Nanobody substitutions at a helical site on nuclear transport factor 2

This site on nuclear transport factor 2 poses a problem of mixed chemistry. Aromatic and aliphatic side chains from helices and strands lie among glutamines, a glutamate, a histidine and exposed backbone. A binder has to cover the greasy surface while compensating the polar groups for any water it displaces.

Target sequence: MANFADVAKQFVEFYYHQFDADRKQLAPLYILTIRQRENSMLTFESASIAGVGGIVEKLSCLPFEKVKHAVSTLDAQPSENGGILILVTGALLVDEEERSMNYSQAFQLLPDGAGSYFIYNDIFKLVFG

Starting nanobody sequence: QVQLVESGGGVVQPGRSLRLSCAASGFTISFSAMGWYRQAPGKQRELVASIFIAFNYINYADSVKGRFTISRDNSKNTMYLQMNSLKPEDTAVYYCARSSSWHPNTEEDYPYWGQGTQVTVSS

The two are predicted to dock like this:
């Protein structure tokens, strides 16, 4: 039986594959619905943005064309309401830079009520040595 | 064993609609990456639509975008393809496929296939 750890691993692999290939296509993962899901929130380097439209705009406007996420660690826990809390650490390589940047990213996934998960919270932080 | 059985194909006039079904057994579709492919006579198989069901992430080929809709019913372990505004160039055998990968890029990432269902769009 698939469990929260398997879902988290598969989500992170999917998310970064899609992010690195074409981050403008991430919008469906941040659902805006009649319910409180319009409260999906991204905090990117201490700047908080709520709502799918703003989140997608932020990701689209990030100052790099090419990006590669390399995951170093991934931890997950089940959370309230059938959710999954995920913490990732890794390295981010952008454009033609030879030096990568360390990062940490946390996701809160929630069930959508129709048999899928969506991103409710997303916190991304570069980690400087 | 993994099995995929397509149904709903037929002969229709241009502009009409068909709904294809893919009944799955031997696995639960809820956490699968699945797709619809089609193969016209004398042509290579091409991706029509794909879905990563656990995250409701959907892609369509440009040629069908806006006309075709992929969906699923997890309780029936069944995936669907609603095909509206059908054109003669949509004539093909349609296949349901299940990926071994969570982000399949090519046909080779889909090791499990149904037998196919014929869709013919002709005046």
């Amino acid at each position: 039986m698939a469990n929260f750890a398997d879902v988290a691993k598969q989500f992170v692999e999917f998310y970064y594959h899609q992010f690195d290939a074409d981050r403008k296509q991430l919008a469906p993962l941040y659902i805006l619905t009649i319910r409180q899901r319009e409260n999906s929130m991204l905090t990117f380097e201490s700047a908080s943005i709520a709502g799918v439209g703003g989140i997608v705009e932020k990701l689209s406007c990030l100052p790099f064309e090419k990006v590669k996420h390399a995951v170093s660690t991934l931890d997950a826990q089940p959370s309230e309401n059938g959710g999954i809390l995920i913490l990732v650490t890794g390295a981010l390589l952008v454009d033609e830079e030879e030096r990568s940047m360390n990062y940490s990213q946390a996701f809160q996934l929630l069930p959508d009520g129709a048999g899928s998960y969506f991103i409710y919270n997303d916190i991304f932080k570069l980690v400087f040595g | 064993q993994v099995q995929l059985v397509e149904s709903g194909g037929g002969v229709v006039q241009p502009g009409r609609s068909l709904r294809l079904s893919c009944a799955a057994s031997g696995f639960t579709i809820s956490f699968s990456a699945m797709g619809w492919y089609r193969q016209a006579p004398g042509k290579q198989r091409e991706l029509v639509a794909s879905i990563f069901i656990a995250f409701n992430y959907i892609n369509y080929a440009d040629s069908v975008k806006g006309r075709f809709t992929i969906s699923r019913d997890n309780s029936k372990n069944t995936m669907y393809l609603q095909m509206n505004s059908l054109k003669p160039e949509d004539t093909a055998v349609y296949y349901c496929a299940r990926s071994s990968s969570w982000h399949p890029n090519t046909e080779e990432d889909y090791p499990y296939w149904g037998q196919g269902t014929q869709v013919t769009v002709s005046s």

All structures and binding effects here are computed, and none is measured. Numbering is sequential along each chain and follows no antibody scheme. Each candidate is made from and compared with the baseline, the best design so far.

For F31Y+N56I+N105Q, the predicted outcome is a loss of affinity. In the baseline, CDR1 residue Phe31 rests against target Val7, while the binder's Asn56 and Asn105 only graze target Ser116 and His17. The candidate has no reliable pose, so the loss cannot be assigned to one substitution.

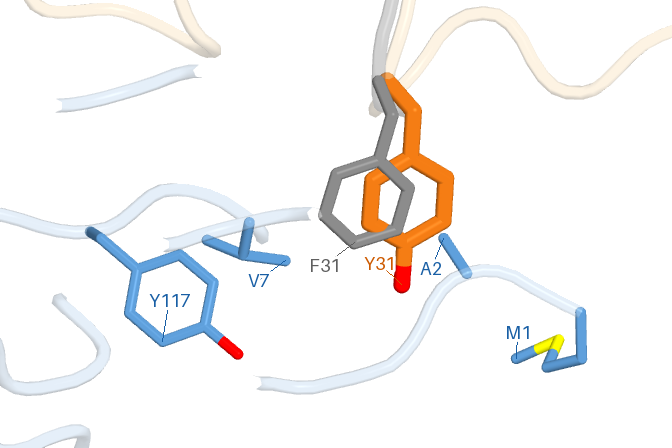
F31Y overlaid on the baseline pose near target Val7 and Tyr117, with the old side chain gray, the new one orange and target residues blue. Only one of the repeated predictions is pictured each time, with dashes for its possible hydrogen bonds; the text counts only contacts that most of the models share.

The N56L+Y57S+W102E mutant is expected to bind less tightly than the baseline. Tyr57 in CDR2 normally spreads across target Phe14, Gln18, Gln25, Pro28 and Leu29, and Trp102 in CDR3 lies against target Gln10. The mutant cannot be placed with confidence, but removing two large rings plausibly costs much of that packing.

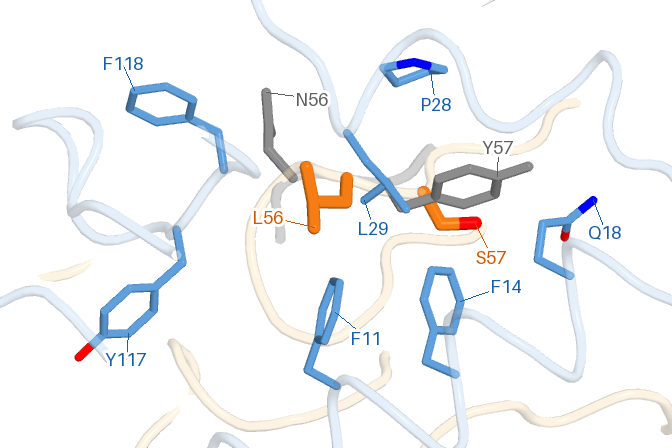
Y57S and N56L overlaid on the baseline pose, with target Phe14, Pro28, Leu29 and Tyr117.

Benchmarked against the baseline, I53L+F55D+W102S ranks lower for predicted binding. Binder Ile53 hydrogen-bonds through its backbone to target Ser116, and binder Phe55 sits among target Val7, Phe11 and Tyr117. The new contacts are uncertain. A carboxylate probably suits that nonpolar patch poorly, although losing the tryptophan may also matter.

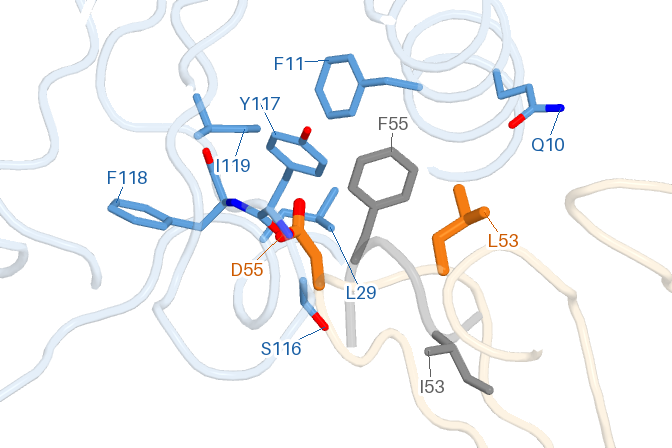
F55D and I53L overlaid on the baseline pose, with target Phe11, Ser116 and Tyr117.

In this binder, N105Y makes little difference to computed binding. The CDR3 asparagine only brushes target His17, and the larger tyrosine does no more, so the starting design remains the baseline.

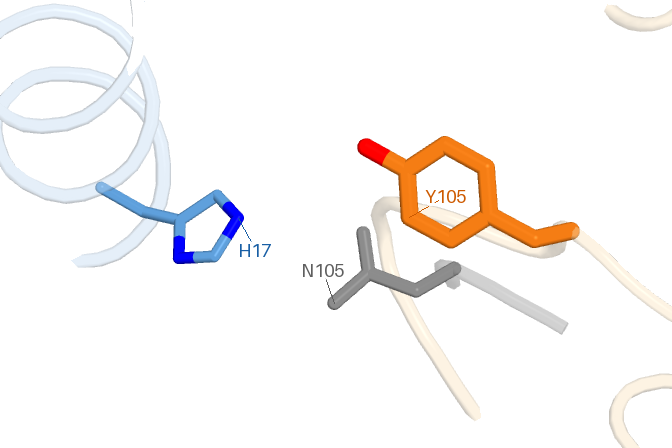
N105Y beside target His17.

There is reason to expect that Y57D makes binding weaker. The binder's tyrosine combines broad packing with a hydrogen bond to the backbone of target Gln25. No dependable pose emerges for aspartate, which is presumably too short and too polar to do both jobs.

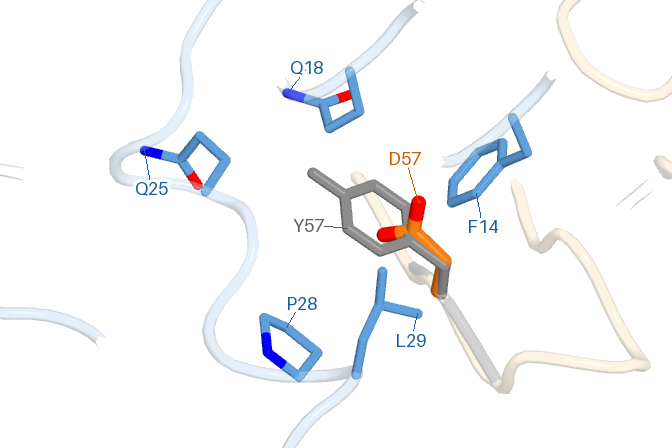
Y57D overlaid on the baseline pose, with target Phe14, Gln18, Gln25, Pro28 and Leu29.

The F52L+A54L+H103Y combination boosts predicted affinity and becomes the baseline. Binder Leu52 keeps the contact that phenylalanine makes with target Phe14. Leu54 retains alanine's backbone hydrogen bond to target Tyr117 and adds packing against that residue and Val7. In CDR3, Tyr103 reaches target Phe14 as well as His17. Extra nonpolar contact is a reasonable explanation, though no substitution is isolated here.

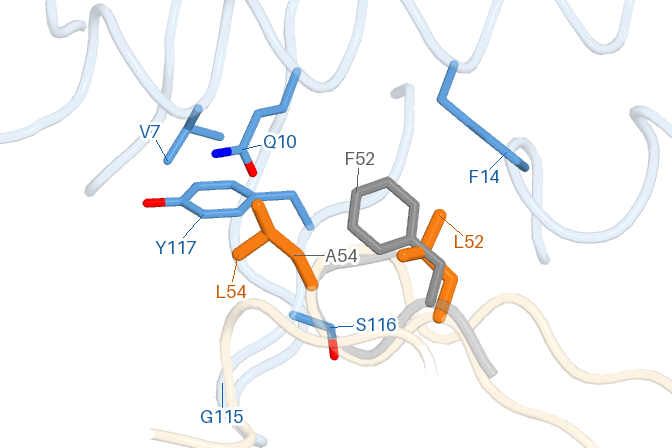
A54L and F52L with target Val7, Phe14 and Tyr117.

For L54P+S101G+Y103R, the prediction is a large loss of affinity, with no trustworthy pose. Proline lacks an amide hydrogen and restricts the chain, which could disrupt the backbone pairing with target Tyr117. Arginine replaces a ring lying against target Phe14 and His17. Binder Ser101 has no steady contact, though glycine might loosen its loop.

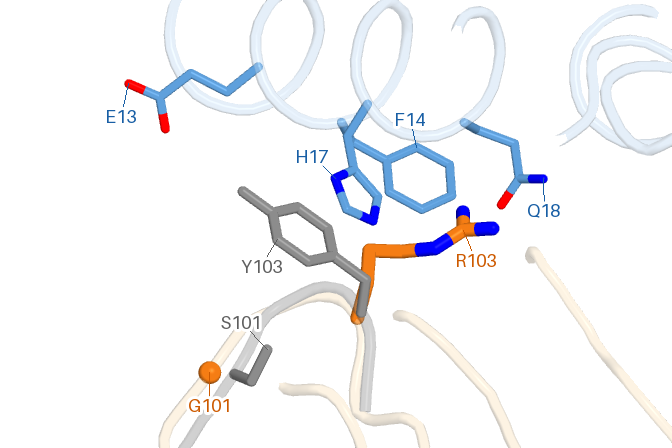
Y103R and S101G overlaid on the baseline pose, with target Glu13, Phe14 and His17.

The F55Y mutant is expected to bind far less tightly than the baseline. Binder Phe55 is surrounded by target Val7, Gln10, Phe11 and Tyr117, and tyrosine adds only a hydroxyl. Its placement is unresolved, but the result suggests that this largely nonpolar space lacks room or a hydrogen-bond partner for that group.

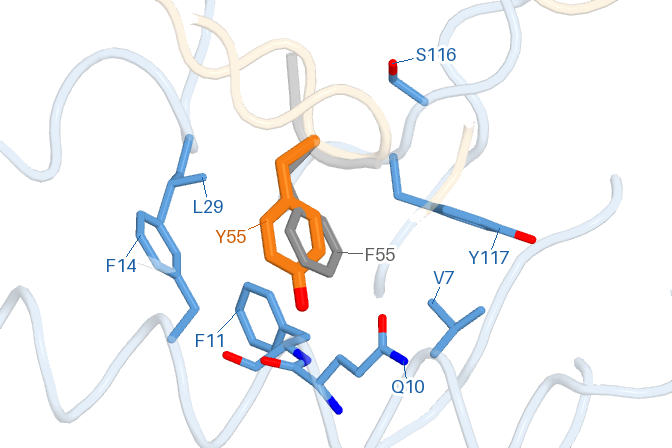
F55Y overlaid on the baseline pose, with target Val7, Gln10, Phe11 and Tyr117.

Set against the baseline, S30R+L54G+S100D ranks far lower for modelled binding. Neither binder serine has a lasting target contact, whereas Leu54 covers target Val7 and Tyr117. Glycine would surrender that packing and make CDR2 more flexible, but with three substitutions and no reliable pose, the cause stays open.

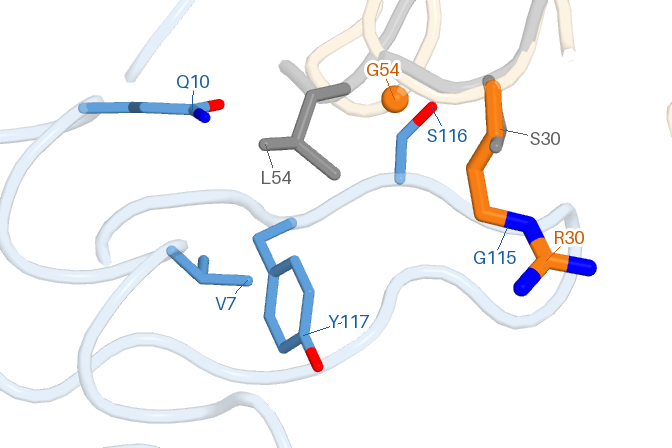
L54G and S30R overlaid on the baseline pose, with target Val7, Gly115 and Tyr117.

In this binder, L52Y leaves predicted binding about the same and is not kept. Tyrosine preserves the contact with target Phe14 and hydrogen-bonds to target Gln10, which binder Leu54 now also touches. The contacts do not explain why these additions bring no clear gain.

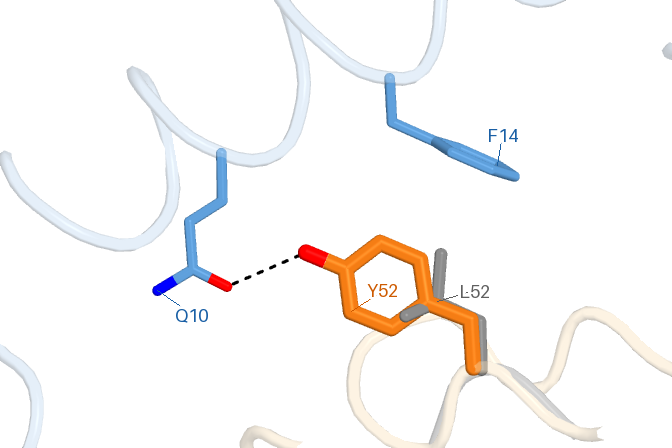
L52Y with target Gln10 and Phe14.

There is reason to expect that F31Q makes binding much weaker. In this baseline, binder Phe31 only skims target Asn3, Val7 and Gln10, and the glutamine variant cannot be confidently positioned. Such light contacts do not account for so large a loss. The ring may help to shape the binder's own loops.

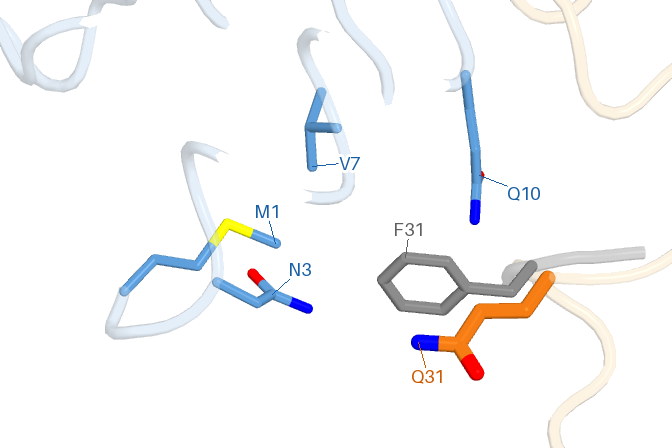
F31Q overlaid on the baseline pose, with target Asn3, Val7 and Gln10.

The S30R substitution alone raises computed affinity and is carried forward. Where serine has no steady partner, the long CDR1 arginine hydrogen-bonds to the backbone of Gly115 in a target loop. Binder Phe55 also trades target Val7 and Gln10 for Leu29 and Leu109, so the gain may reflect both the new bond and repacking. The earlier loss with S30R+L54G+S100D therefore probably stems from one or both of the other substitutions.

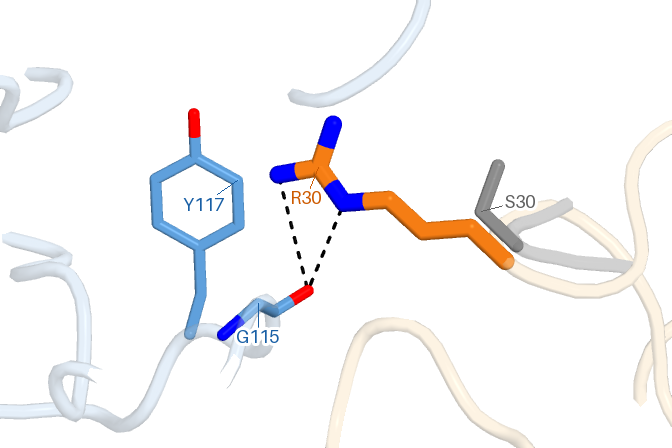
S30R with target Gly115 and Tyr117.

For F55V, the predicted outcome is lower affinity. Valine keeps target Leu29 and picks up Phe14, but loses Phe11, Leu109 and Tyr117. An added contact between binder Tyr57 and target Gln18 does not make up the difference. Position 55 appears to need reach as well as hydrophobicity.

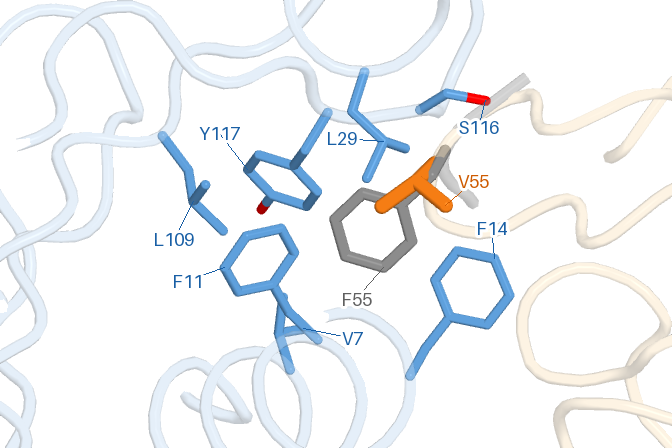
F55V with target Phe11, Phe14, Leu29, Leu109 and Tyr117.

The F55P+Y57S+Y103L mutant is expected to bind far more weakly than the baseline. It removes three rings that together cover much of the site, including target Phe11, Phe14, His17, Leu29 and Tyr117. No convincing pose results. The loss agrees with the single substitutions at binder positions 55 and 57, but says little about Leu103 itself.

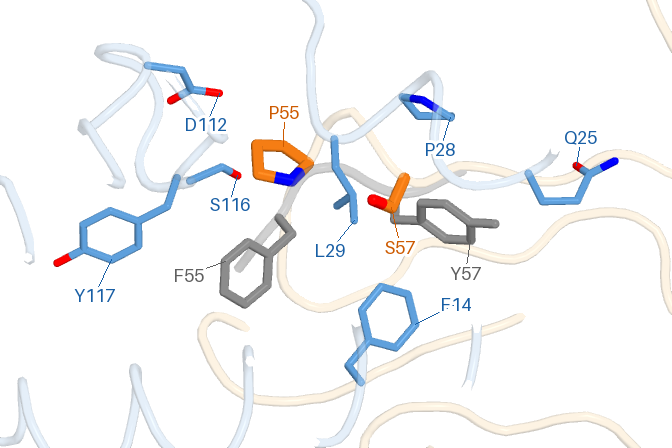
Y57S and F55P overlaid on the baseline pose, with target Phe14, Gln25, Leu29 and Tyr117.

Compared with the baseline, Y103H ranks higher for predicted binding and is adopted, restoring the starting residue. Histidine keeps target Phe14 and His17 and adds Glu13, while binder Phe31 gains contact with target Val7 and binder Trp102 with target Phe11. The smaller polar ring may let CDR3 settle more closely. This also suggests that the gain from F52L+A54L+H103Y comes from its CDR2 changes.

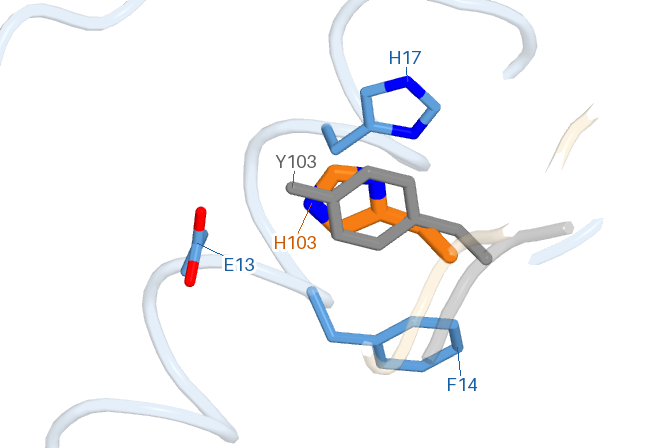
Y103H with target Glu13, Phe14 and His17.

In this binder, N105D boosts modelled binding and is kept. Asparagine makes only glancing contact with target His17, whereas aspartate hydrogen-bonds to it. A carboxylate is a stronger acceptor than an amide or a phenol, which may explain why tyrosine brings no similar benefit.

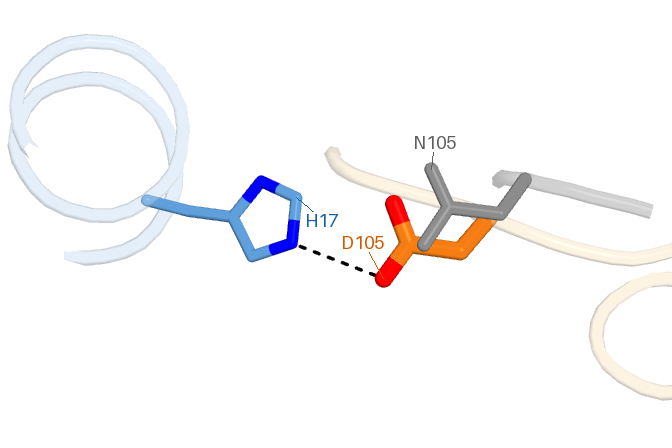
N105D beside target His17.

The best design overall carries S30R+F52L+A54L+N105D. It ranks far above the start for predicted binding, and its interface is modelled with confidence.

Final sequence: QVQLVESGGGVVQPGRSLRLSCAASGFTIRFSAMGWYRQAPGKQRELVASILILFNYINYADSVKGRFTISRDNSKNTMYLQMNSLKPEDTAVYYCARSSSWHPDTEEDYPYWGQGTQVTVSS

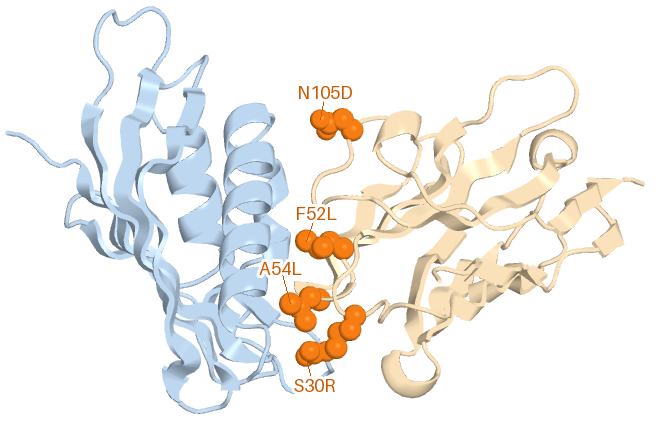
The whole final complex, with the target pale blue, the binder pale orange and side chains that differ from the start as orange spheres.

The predictions favor a hydrophobic core built on CDR2. Binder Phe55 supplies a large nonpolar ring for target Phe11, Leu29, Leu109, Tyr117 and Phe118, while binder Tyr57 spans the helical surface and hydrogen-bonds to target Gln18 and the Gln25 backbone. Leucine suits position 54, combining packing with a backbone bond to target Tyr117, and position 52 accepts leucine or tyrosine against target Phe14. The favored binder also keeps Phe31 and Trp102 against the helix bearing target Val7, although the tryptophan is never changed alone.

Around that core, the predictions favor specific polar partners: arginine at 30 for the target's loop backbone, histidine over tyrosine at 103, and aspartate at 105 for target His17. Framework Arg72, never varied, hydrogen-bonds to target Ser116. The changes to avoid are a hydroxyl or a smaller side chain at 55, a short polar residue at 57, glutamine at 31 and, on the weaker evidence of combined substitutions, glycine or proline at 54.